The starting design is a 65-residue helical minibinder that lies against the Alr2696 protein from Nostocales, mainly through its second and third helices.

Target sequence, possibly one domain of the protein: MEKKHIVICGSMSNYEEMLKYQNILIKNNIPCLVPENEGELIKHLSRDEFNEFKRKVSKRHFEEIINNNVFAILVVNPTKNYIPNYIGANTFAEIAIAFYKQRQIFLLYDIYEGFKDELIAWDIKPLQGNINSLIEQYNSCIYSKTK

Starting design: QSLEEGAGSPANAEILAKRAIRNIEYFFDKNQGKPKKALLRRARKYLEDNNFGEEEIQAVLALFQ

Folding the sequences together gives this model.
Amino acid sequence: MEKKHIVICGSMSNYEEMLKYQNILIKNNIPCLVPENEGELIKHLSRDEFNEFKRKVSKRHFEEIINNNVFAILVVNPTKNYIPNYIGANTFAEIAIAFYKQRQIFLLYDIYEGFKDELIAWDIKPLQGNINSLIEQYNSCIYSKTK
Amino acid sequence: QSLEEGAGSPANAEILAKRAIRNIEYFFDKNQGKPKKALLRRARKYLEDNNFGEEEIQAVLALFQ
């Protein structure tokens, strides 16, 4: 399969919203991944076992983001604890990897103030809640490449 | 019904299934020596938590016996 997919990124506290947008993208024939719910696999791990698991999963997740078949990442960044567009440290690490590997980066909402300089300089694309804008850009890219 | 499954489409389902298989392989490797039936139960719970449908769950778990 040569159909490019989207990797959805965000805090697990926003998992239901990430699933909502995964469903919307899939309905529009755009394959996409959400973060794994790792809870069951990490139960009963010692601190050392958890650290090793986390290290391996983080590396695999970064490989998923930089896969050549990735069209873009979509960061689901709603308000968290009264902070608009919040992006936590783990999610920002994923944005940095995507930026370094020249993957397109969309924010579902808007620029988080805490990382404003980087997000603006890195040409991050805020959707301001308009998922259809992403769908249109995906479709435009796919048609231009299907010669 | 394809709209409500975790994967939703054949291409998306394959991507998600491959990711889950790799994580379950790692889980089994780290838990060698523990009762296989208990590990399969936990792997099933993991797949349910990640919104796999019953047919997908059975297909994935079959790879691990």
């Amino acid at each position: 399969m040569e159909k490019k997919h989207i990797v959805i990124c965000g805090s697990m506290s926003n998992y239901e919203e990430m699933l909502k947008y995964q469903n919307i993208l899939i309905k529009n024939n755009i394959p996409c991944l959400v973060p794994e719910n790792e809870g069951e696999l990490i139960k009963h791990l010692s601190r050392d076992e958890f650290n090793e698991f986390k290290r391996k999963v983080s590396k695999r997740h970064f490989e998923e983001i930089i896969n050549n078949n990735v069209f873009a990442i979509l960061v689901v960044n709603p308000t968290k604890n009264y902070i608009p567009n919040y992006i936590g440290a783990n999610t920002f690490a994923e944005i940095a990897i995507a930026f370094y590997k020249q993957r397109q980066i969309f924010l579902l909402y808007d620029i988080y103030e805490g990382f404003k300089d980087e997000l603006i300089a890195w040409d991050i694309k805020p959707l301001q809640g308009n998922i259809n804008s992403l769908i249109e850009q995906y479709n435009s890219c796919i048609y231009s490449k299907t010669k | 019904q394809s709209l409500e499954e975790g994967a939703g489409s054949p291409a998306n389902a394959e991507i998600l299934a491959k990711r889950a298989i790799r994580n379950i392989e790692y889980f089994f490797d780290k838990n060698q020596g523990k009762p296989k039936k208990a590990l399969l139960r936990r792997a099933r719970k993991y797949l349910e938590d990640n919104n796999f449908g019953e047919e997908e769950i059975q297909a994935v778990l079959a790879l691990f016996q």

Every structure here, and every verdict on binding, is computed rather than measured. Residues belong to the binder unless marked as the target's.

At one end of helix 2, Asn12, Ile15 and Leu16 cover a strand surface formed by target His5, Pro31, Cys32 and Leu33. In the middle, Arg19 and Asn23 meet the charged cluster of target Glu36, Arg60 and Glu64. Farther along, Tyr26 rests on target Phe53 and Lys56, and Phe27 on target Leu41. Helix 3 gathers around target Glu40.

The first design makes the change R22E in helix 2, where Arg22 only grazes target Arg60 and Glu64. It comes out far ahead of the start in the prediction. Glu22 forms a salt bridge with target Arg60, so an attraction probably replaces a repulsion. Contacts also shift near the N-terminus: the backbones of Gly6 and Ala7 hydrogen-bond to target Gln22 and Cys32, respectively, and Ser9 replaces Asn12 against target Pro31. This design becomes the baseline, the best so far and the one on which further changes are made.

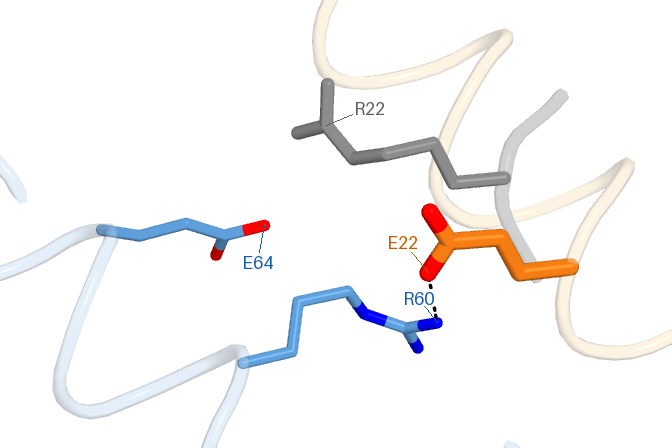
R22E beside target Arg60 and Glu64, with the old side chain in gray, the new one in orange and target residues in blue. Each close-up shows one of several predicted models, with close polar atoms joined by dashes; only those that persist from model to model count as bonds in the text.

F27M replaces the helix 2 ring that lies against target Leu41. The predicted effect is negative, and Phe27 stays. Methionine still reaches the same leucine, and nearby residues even add contacts, but a flexible chain may cover this hydrophobic spot less well than a broad, rigid ring.

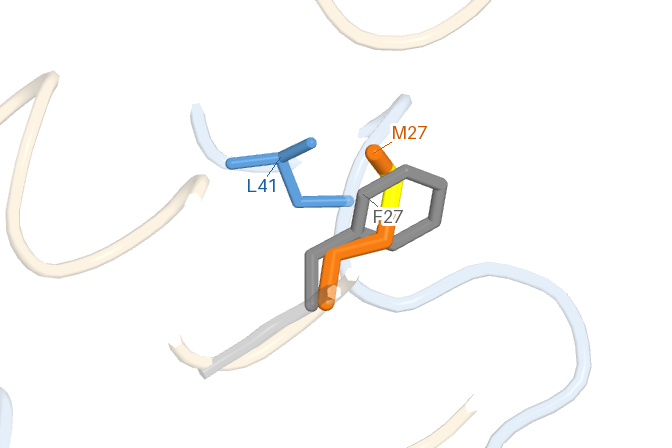
F27M next to target Leu41.

Early in helix 2, N12E alters a residue that now rests on target His5 and Leu33. The change is expected to reduce affinity and is dropped. Glu12 keeps both contacts, hydrogen-bonds to target His5 and reaches target Pro31, so the contacts alone do not explain the loss. One possibility is the cost of stripping water from a charge on this partly nonpolar surface.

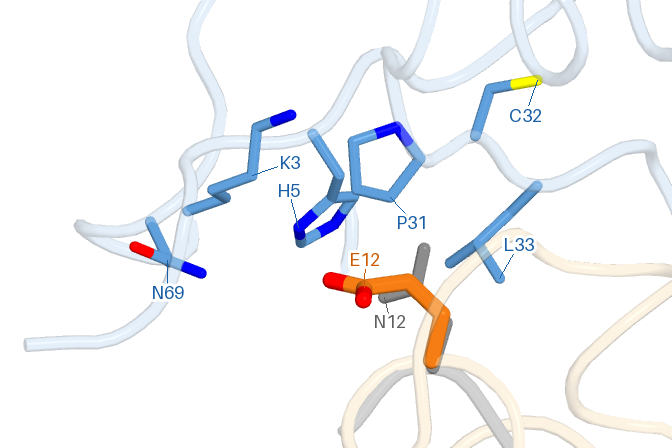
N12E among target His5, Pro31, Cys32 and Leu33.

Y26F removes the hydroxyl from Tyr26, which in the baseline lies against target Glu52 and Phe53 and hydrogen-bonds to target Glu52 and the backbone of target Glu49. The design comes out ahead in the prediction and becomes the baseline. Phe26 keeps the packing without either hydrogen bond. The ring seems to be the useful part, while the hydroxyl's bonds may not repay its removal from water.

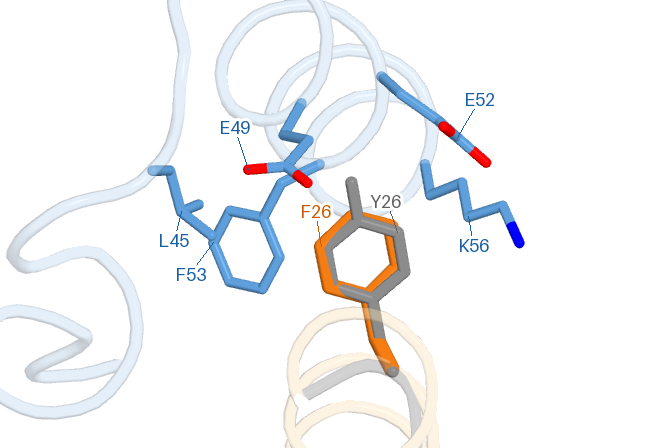
Y26F with target Leu45, Glu49, Glu52, Phe53 and Lys56.

In helix 3, D49E lengthens an acid that sits at the fringe of target Tyr15, Asn37 and Glu40. Predicted affinity is essentially unchanged, so Asp49 remains. Glu49 hydrogen-bonds to the backbone of target Glu40 but also brings its charge near that residue's carboxylate, and the two effects may cancel.

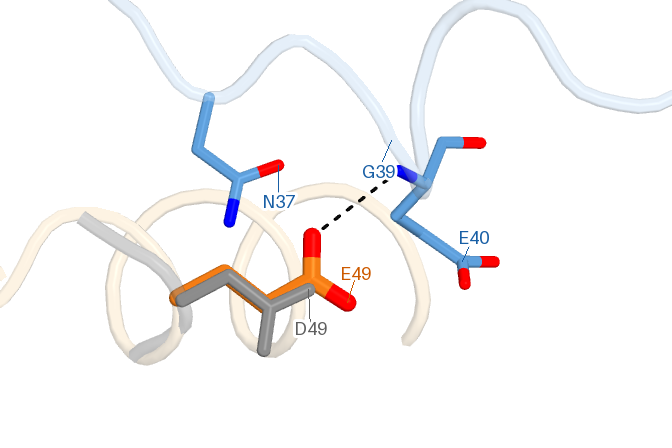
D49E near target Asn37, Gly39 and Glu40.

F27Q puts a polar amide in place of the ring covering target Leu41. The predicted effect is strongly negative, and the change is discarded. The binder can no longer be placed reliably on the target, so no new contacts can be read. Together with the milder loss for methionine, this suggests that position 27 needs a hydrophobic side chain, preferably aromatic.

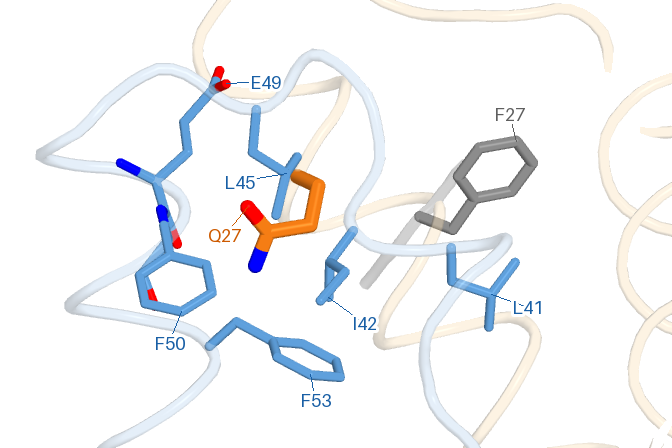
F27Q laid onto the baseline's pose, near target Leu41, Leu45 and Phe53.

E22R restores the original arginine in place of the glutamate paired with target Arg60. This design falls behind in the prediction, and Glu22 is kept. Arg22 makes little contact with target Arg60, and Arg19 loses its salt bridge to target Glu36. Both directions of the swap thus support a preference for negative charge here.

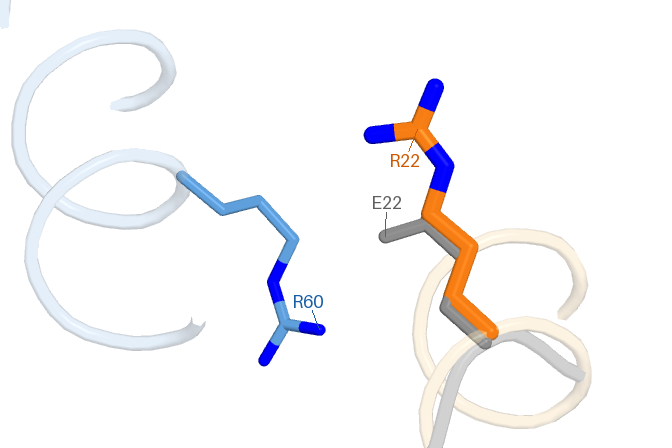
E22R facing target Arg60.

The next design combines G6Q, L16I and N51Q. Gly6 in helix 1 bonds through its backbone to target Gln22, Leu16 touches target Leu33, and the loop residue Asn51 hydrogen-bonds to target Tyr15. Together the changes are expected to enhance affinity, and all three enter the baseline. Gln6 and Ile16 keep the earlier contacts, while Gln51 settles against target Leu19 and the backbone of Asp49 takes over the bond to target Tyr15. The added packing may help, but no single change can be credited.

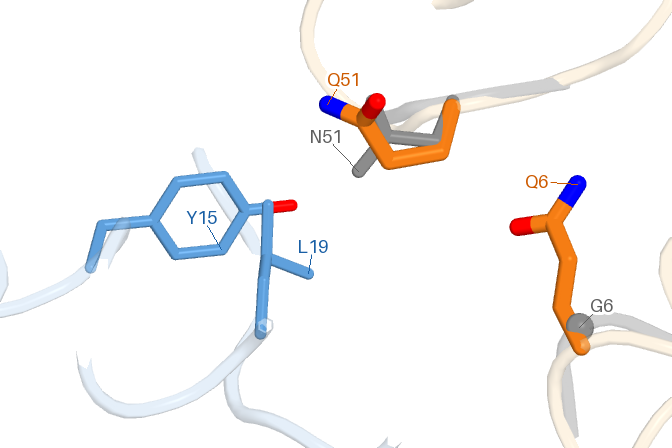
G6Q and N51Q, with target Tyr15 and Leu19.

A7D, G8I and I15M also come together. Ala7 pairs backbone to backbone with target Cys32, Gly8 in the adjoining loop skims target Ile26 and Pro31, and Ile15 lies on target Leu33 and Glu64. The prediction puts this design far behind, and it is set aside. The backbone bonds at positions 6 and 7 vanish, Met15 loses target Leu33, and Asp7 and Ile8 hardly reach target Ile26. The segment probably fits the target's strand less well, though the changes cannot be judged separately.

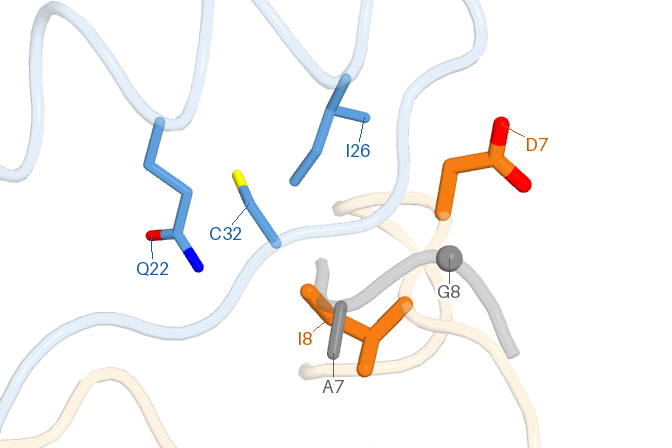
A7D and G8I near target Gln22, Ile26 and Cys32, with the old binder laid onto the new pose.

I15L moves the branch point of the side chain touching target Leu33 and Glu64. The predicted effect is neutral, and Ile15 stays. Leucine keeps both contacts, suggesting that either shape fits. The salt bridge from Arg19 to target Glu36 drops out at no evident cost.

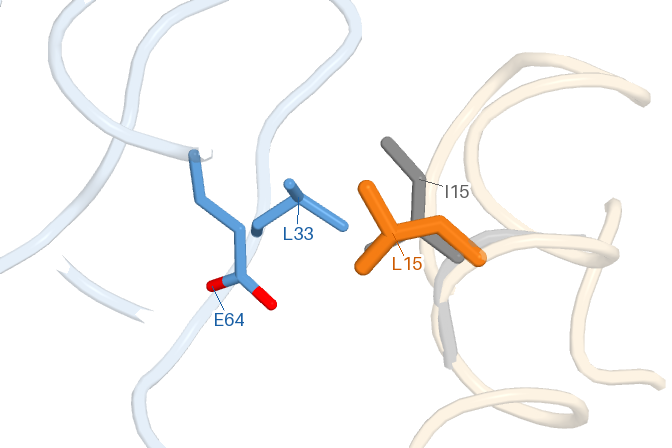
I15L against target Leu33 and Glu64.

R19D reverses a charge in the middle of helix 2. Arg19 forms salt bridges with target Glu36 and Glu64, hydrogen-bonds to the backbone of target Val34 and lies alongside target Arg60. The change is expected to reduce affinity sharply and is rejected. No dependable binding arrangement emerges, plausibly because a short acid cannot replace these bonds and is repelled by the two glutamates.

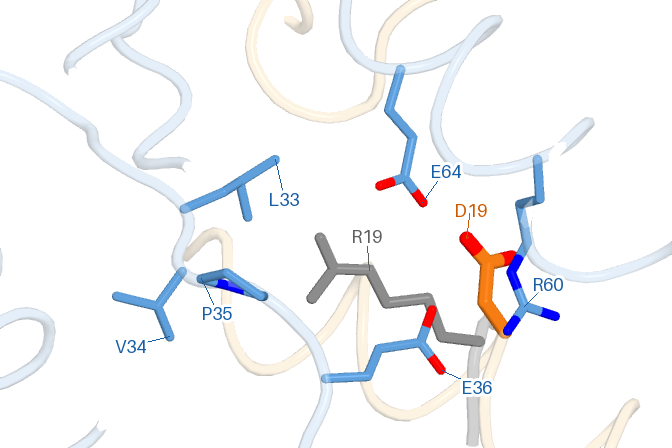
R19D laid onto the baseline's pose, beside target Val34, Glu36, Arg60 and Glu64.

Q6R, D49N and E56D alter three different helices. Gln6 and Asp49 bond through their backbones to target Gln22 and Tyr15, respectively, and Asp49 also sits near the like charge of target Glu40. Glu56 in helix 4 has no lasting target contact. The design comes out level in the prediction, and the baseline stands. Arg6 retains the backbone bond, Asn49 sheds both the repulsion and its hydrogen bond, and Asp56 stays out of the interface. Small gains and losses may balance.

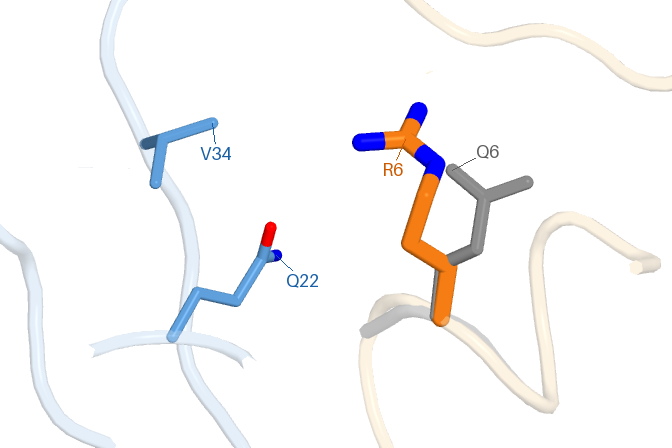
Q6R with target Gln22 and Val34.

R19E places a longer acid at the site where arginine bridges target Glu36 and Glu64. It comes out far behind in the prediction, and Arg19 is retained. As with aspartate, the binder's position is too uncertain to interpret. Extra reach does not help, which points to charge as the likely problem.

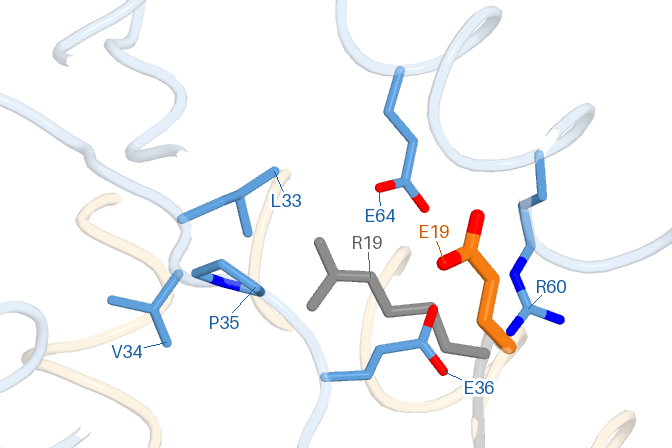
R19E laid onto the baseline's pose, beside target Val34, Glu36, Arg60 and Glu64.

A7L enlarges the helix 1 residue whose backbone pairs with target Cys32. The predicted effect is negative, so alanine stays. Leu7 preserves that pairing, but neighboring Gln6 loses its bond to target Gln22. A bulky side chain may keep this end of the helix from seating closely.

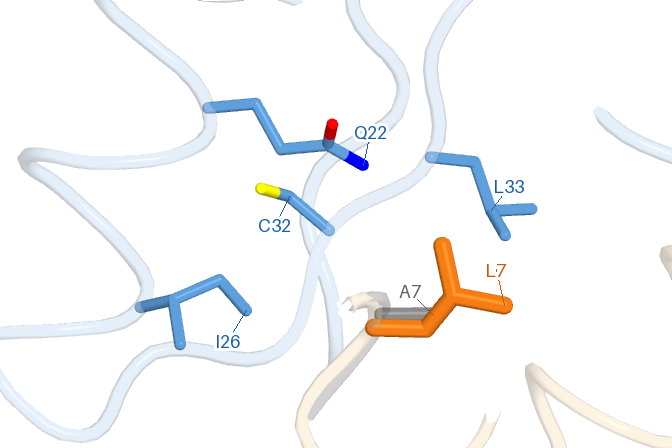
A7L among target Gln22, Ile26, Cys32 and Leu33.

Q51L makes the loop residue resting on target Leu19 hydrophobic. Affinity is expected to stay about the same, and the change is not carried forward. Leu51 touches the same leucine, while Asp49 loses its backbone bond to target Tyr15. The contact with target Leu19 apparently does not require an amide.

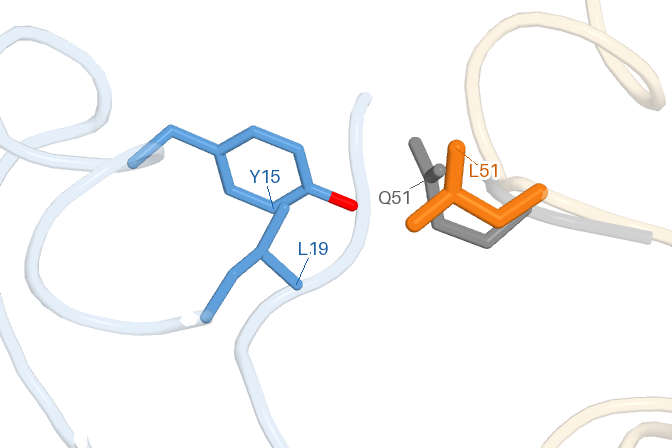
Q51L beside target Tyr15 and Leu19.

In helix 1, E5M replaces a glutamate that only brushes target Ile26. The prediction shows no clear difference, and Glu5 remains. Methionine engages that residue no more closely, so the position is probably too peripheral for this swap to matter.

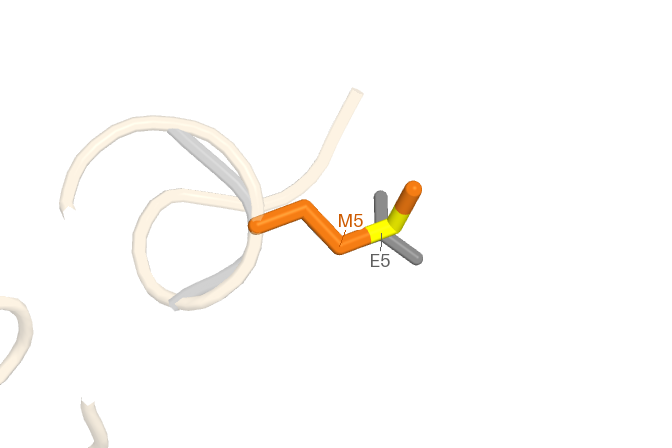
E5M, with no target residue close enough to be drawn.

Another design joins N23D, K45R and Q51T. Asn23 hydrogen-bonds to target Glu36 and Arg60 and touches target Phe53, Lys45 in helix 3 leans on target Glu40, and Gln51 meets target Leu19. The combined predicted effect is neutral, and none is adopted. Asp23 gains salt bridges with target Lys56 and Arg60 but lies near the negative charge of target Glu36. Arg45 packs as lysine did, and Thr51 largely loses touch. These effects may offset one another.

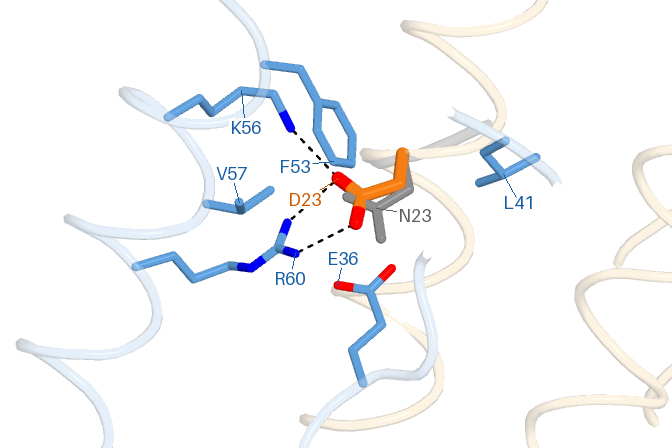
N23D surrounded by target Glu36, Phe53, Lys56 and Arg60.

A11Y puts a large ring near the start of helix 2, where alanine scarcely reaches target Glu2. The design runs level with the baseline in the prediction, so Ala11 stays. Tyr11 contacts target Glu2, His5 and Asn69 and hydrogen-bonds to target Asn67. These additions do not explain the flat result, although contacts at a polar rim may gain little over contact with water.

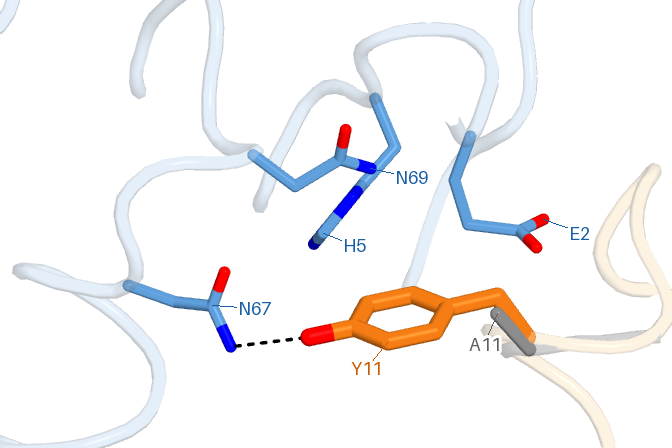
A11Y with target Glu2, His5, Asn67 and Asn69.

N12F, F26M and K45Y change three separate patches. In the baseline, Asn12 touches target His5 and Leu33, Phe26 lies against target Leu45, Glu52 and Phe53, and Lys45 meets target Glu40. The combination is expected to reduce affinity greatly and is not kept. Phe12 spreads onto target Pro31 and Cys32, while Ser9 and Ala7 lose their contacts there. Met26 touches target Phe53 and Lys56, and Tyr45 stays on target Glu40. Crowding at the strand and loss of the ring at position 26 are both plausible causes, but neither is isolated.

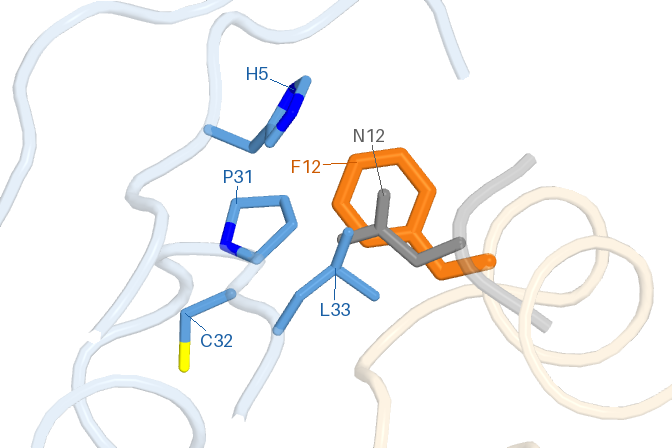
N12F against target His5, Pro31, Cys32 and Leu33.

The best design overall carries G6Q, L16I, R22E, Y26F and N51Q. It comes out far ahead of the start in the prediction, and its interface is modelled with confidence.

Final design: QSLEEQAGSPANAEIIAKRAIENIEFFFDKNQGKPKKALLRRARKYLEDNQFGEEEIQAVLALFQ

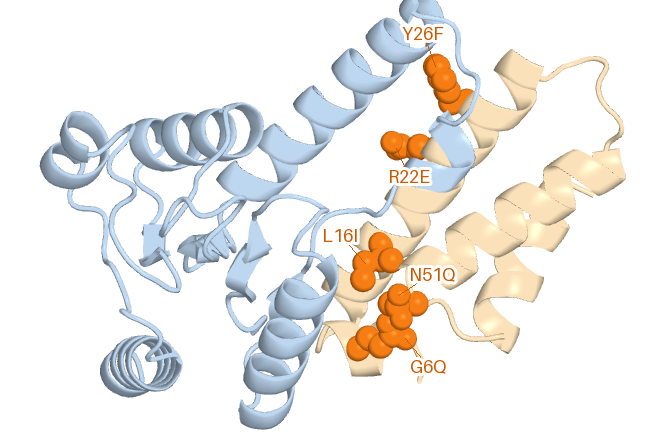
The final complex, with the target in pale blue, the binder in pale orange and side chains that differ from the start as orange spheres.

Against this target, the predictions favor an interface carried by helix 2, with charges matched locally. Position 19 calls for arginine facing target Glu36 and Glu64, and position 22 for glutamate facing target Arg60. Phenylalanine is the preferred residue among those tried at positions 26 and 27, where the rings cover target Leu41, Leu45 and Phe53. At the strand surface, the predictions favor a small Ala7 with its backbone paired to target Cys32, a compact, neutral Asn12, and branched hydrophobic residues at positions 15 and 16 over target Leu33. In helix 3, Arg42, Tyr46 and Asn50 contact the stretch from target Asn37 to Lys43, but their preferences are untested.

The changes to avoid, by these predictions, are an acid at position 19 or 12, arginine at 22, a polar or flexible replacement for Phe27, and added bulk at 7. The substitutions tried singly at positions 5, 11, 49 and 51 make little difference, so extra contacts at the rim appear to be worth less than matched charges and well-fitted rings at the center.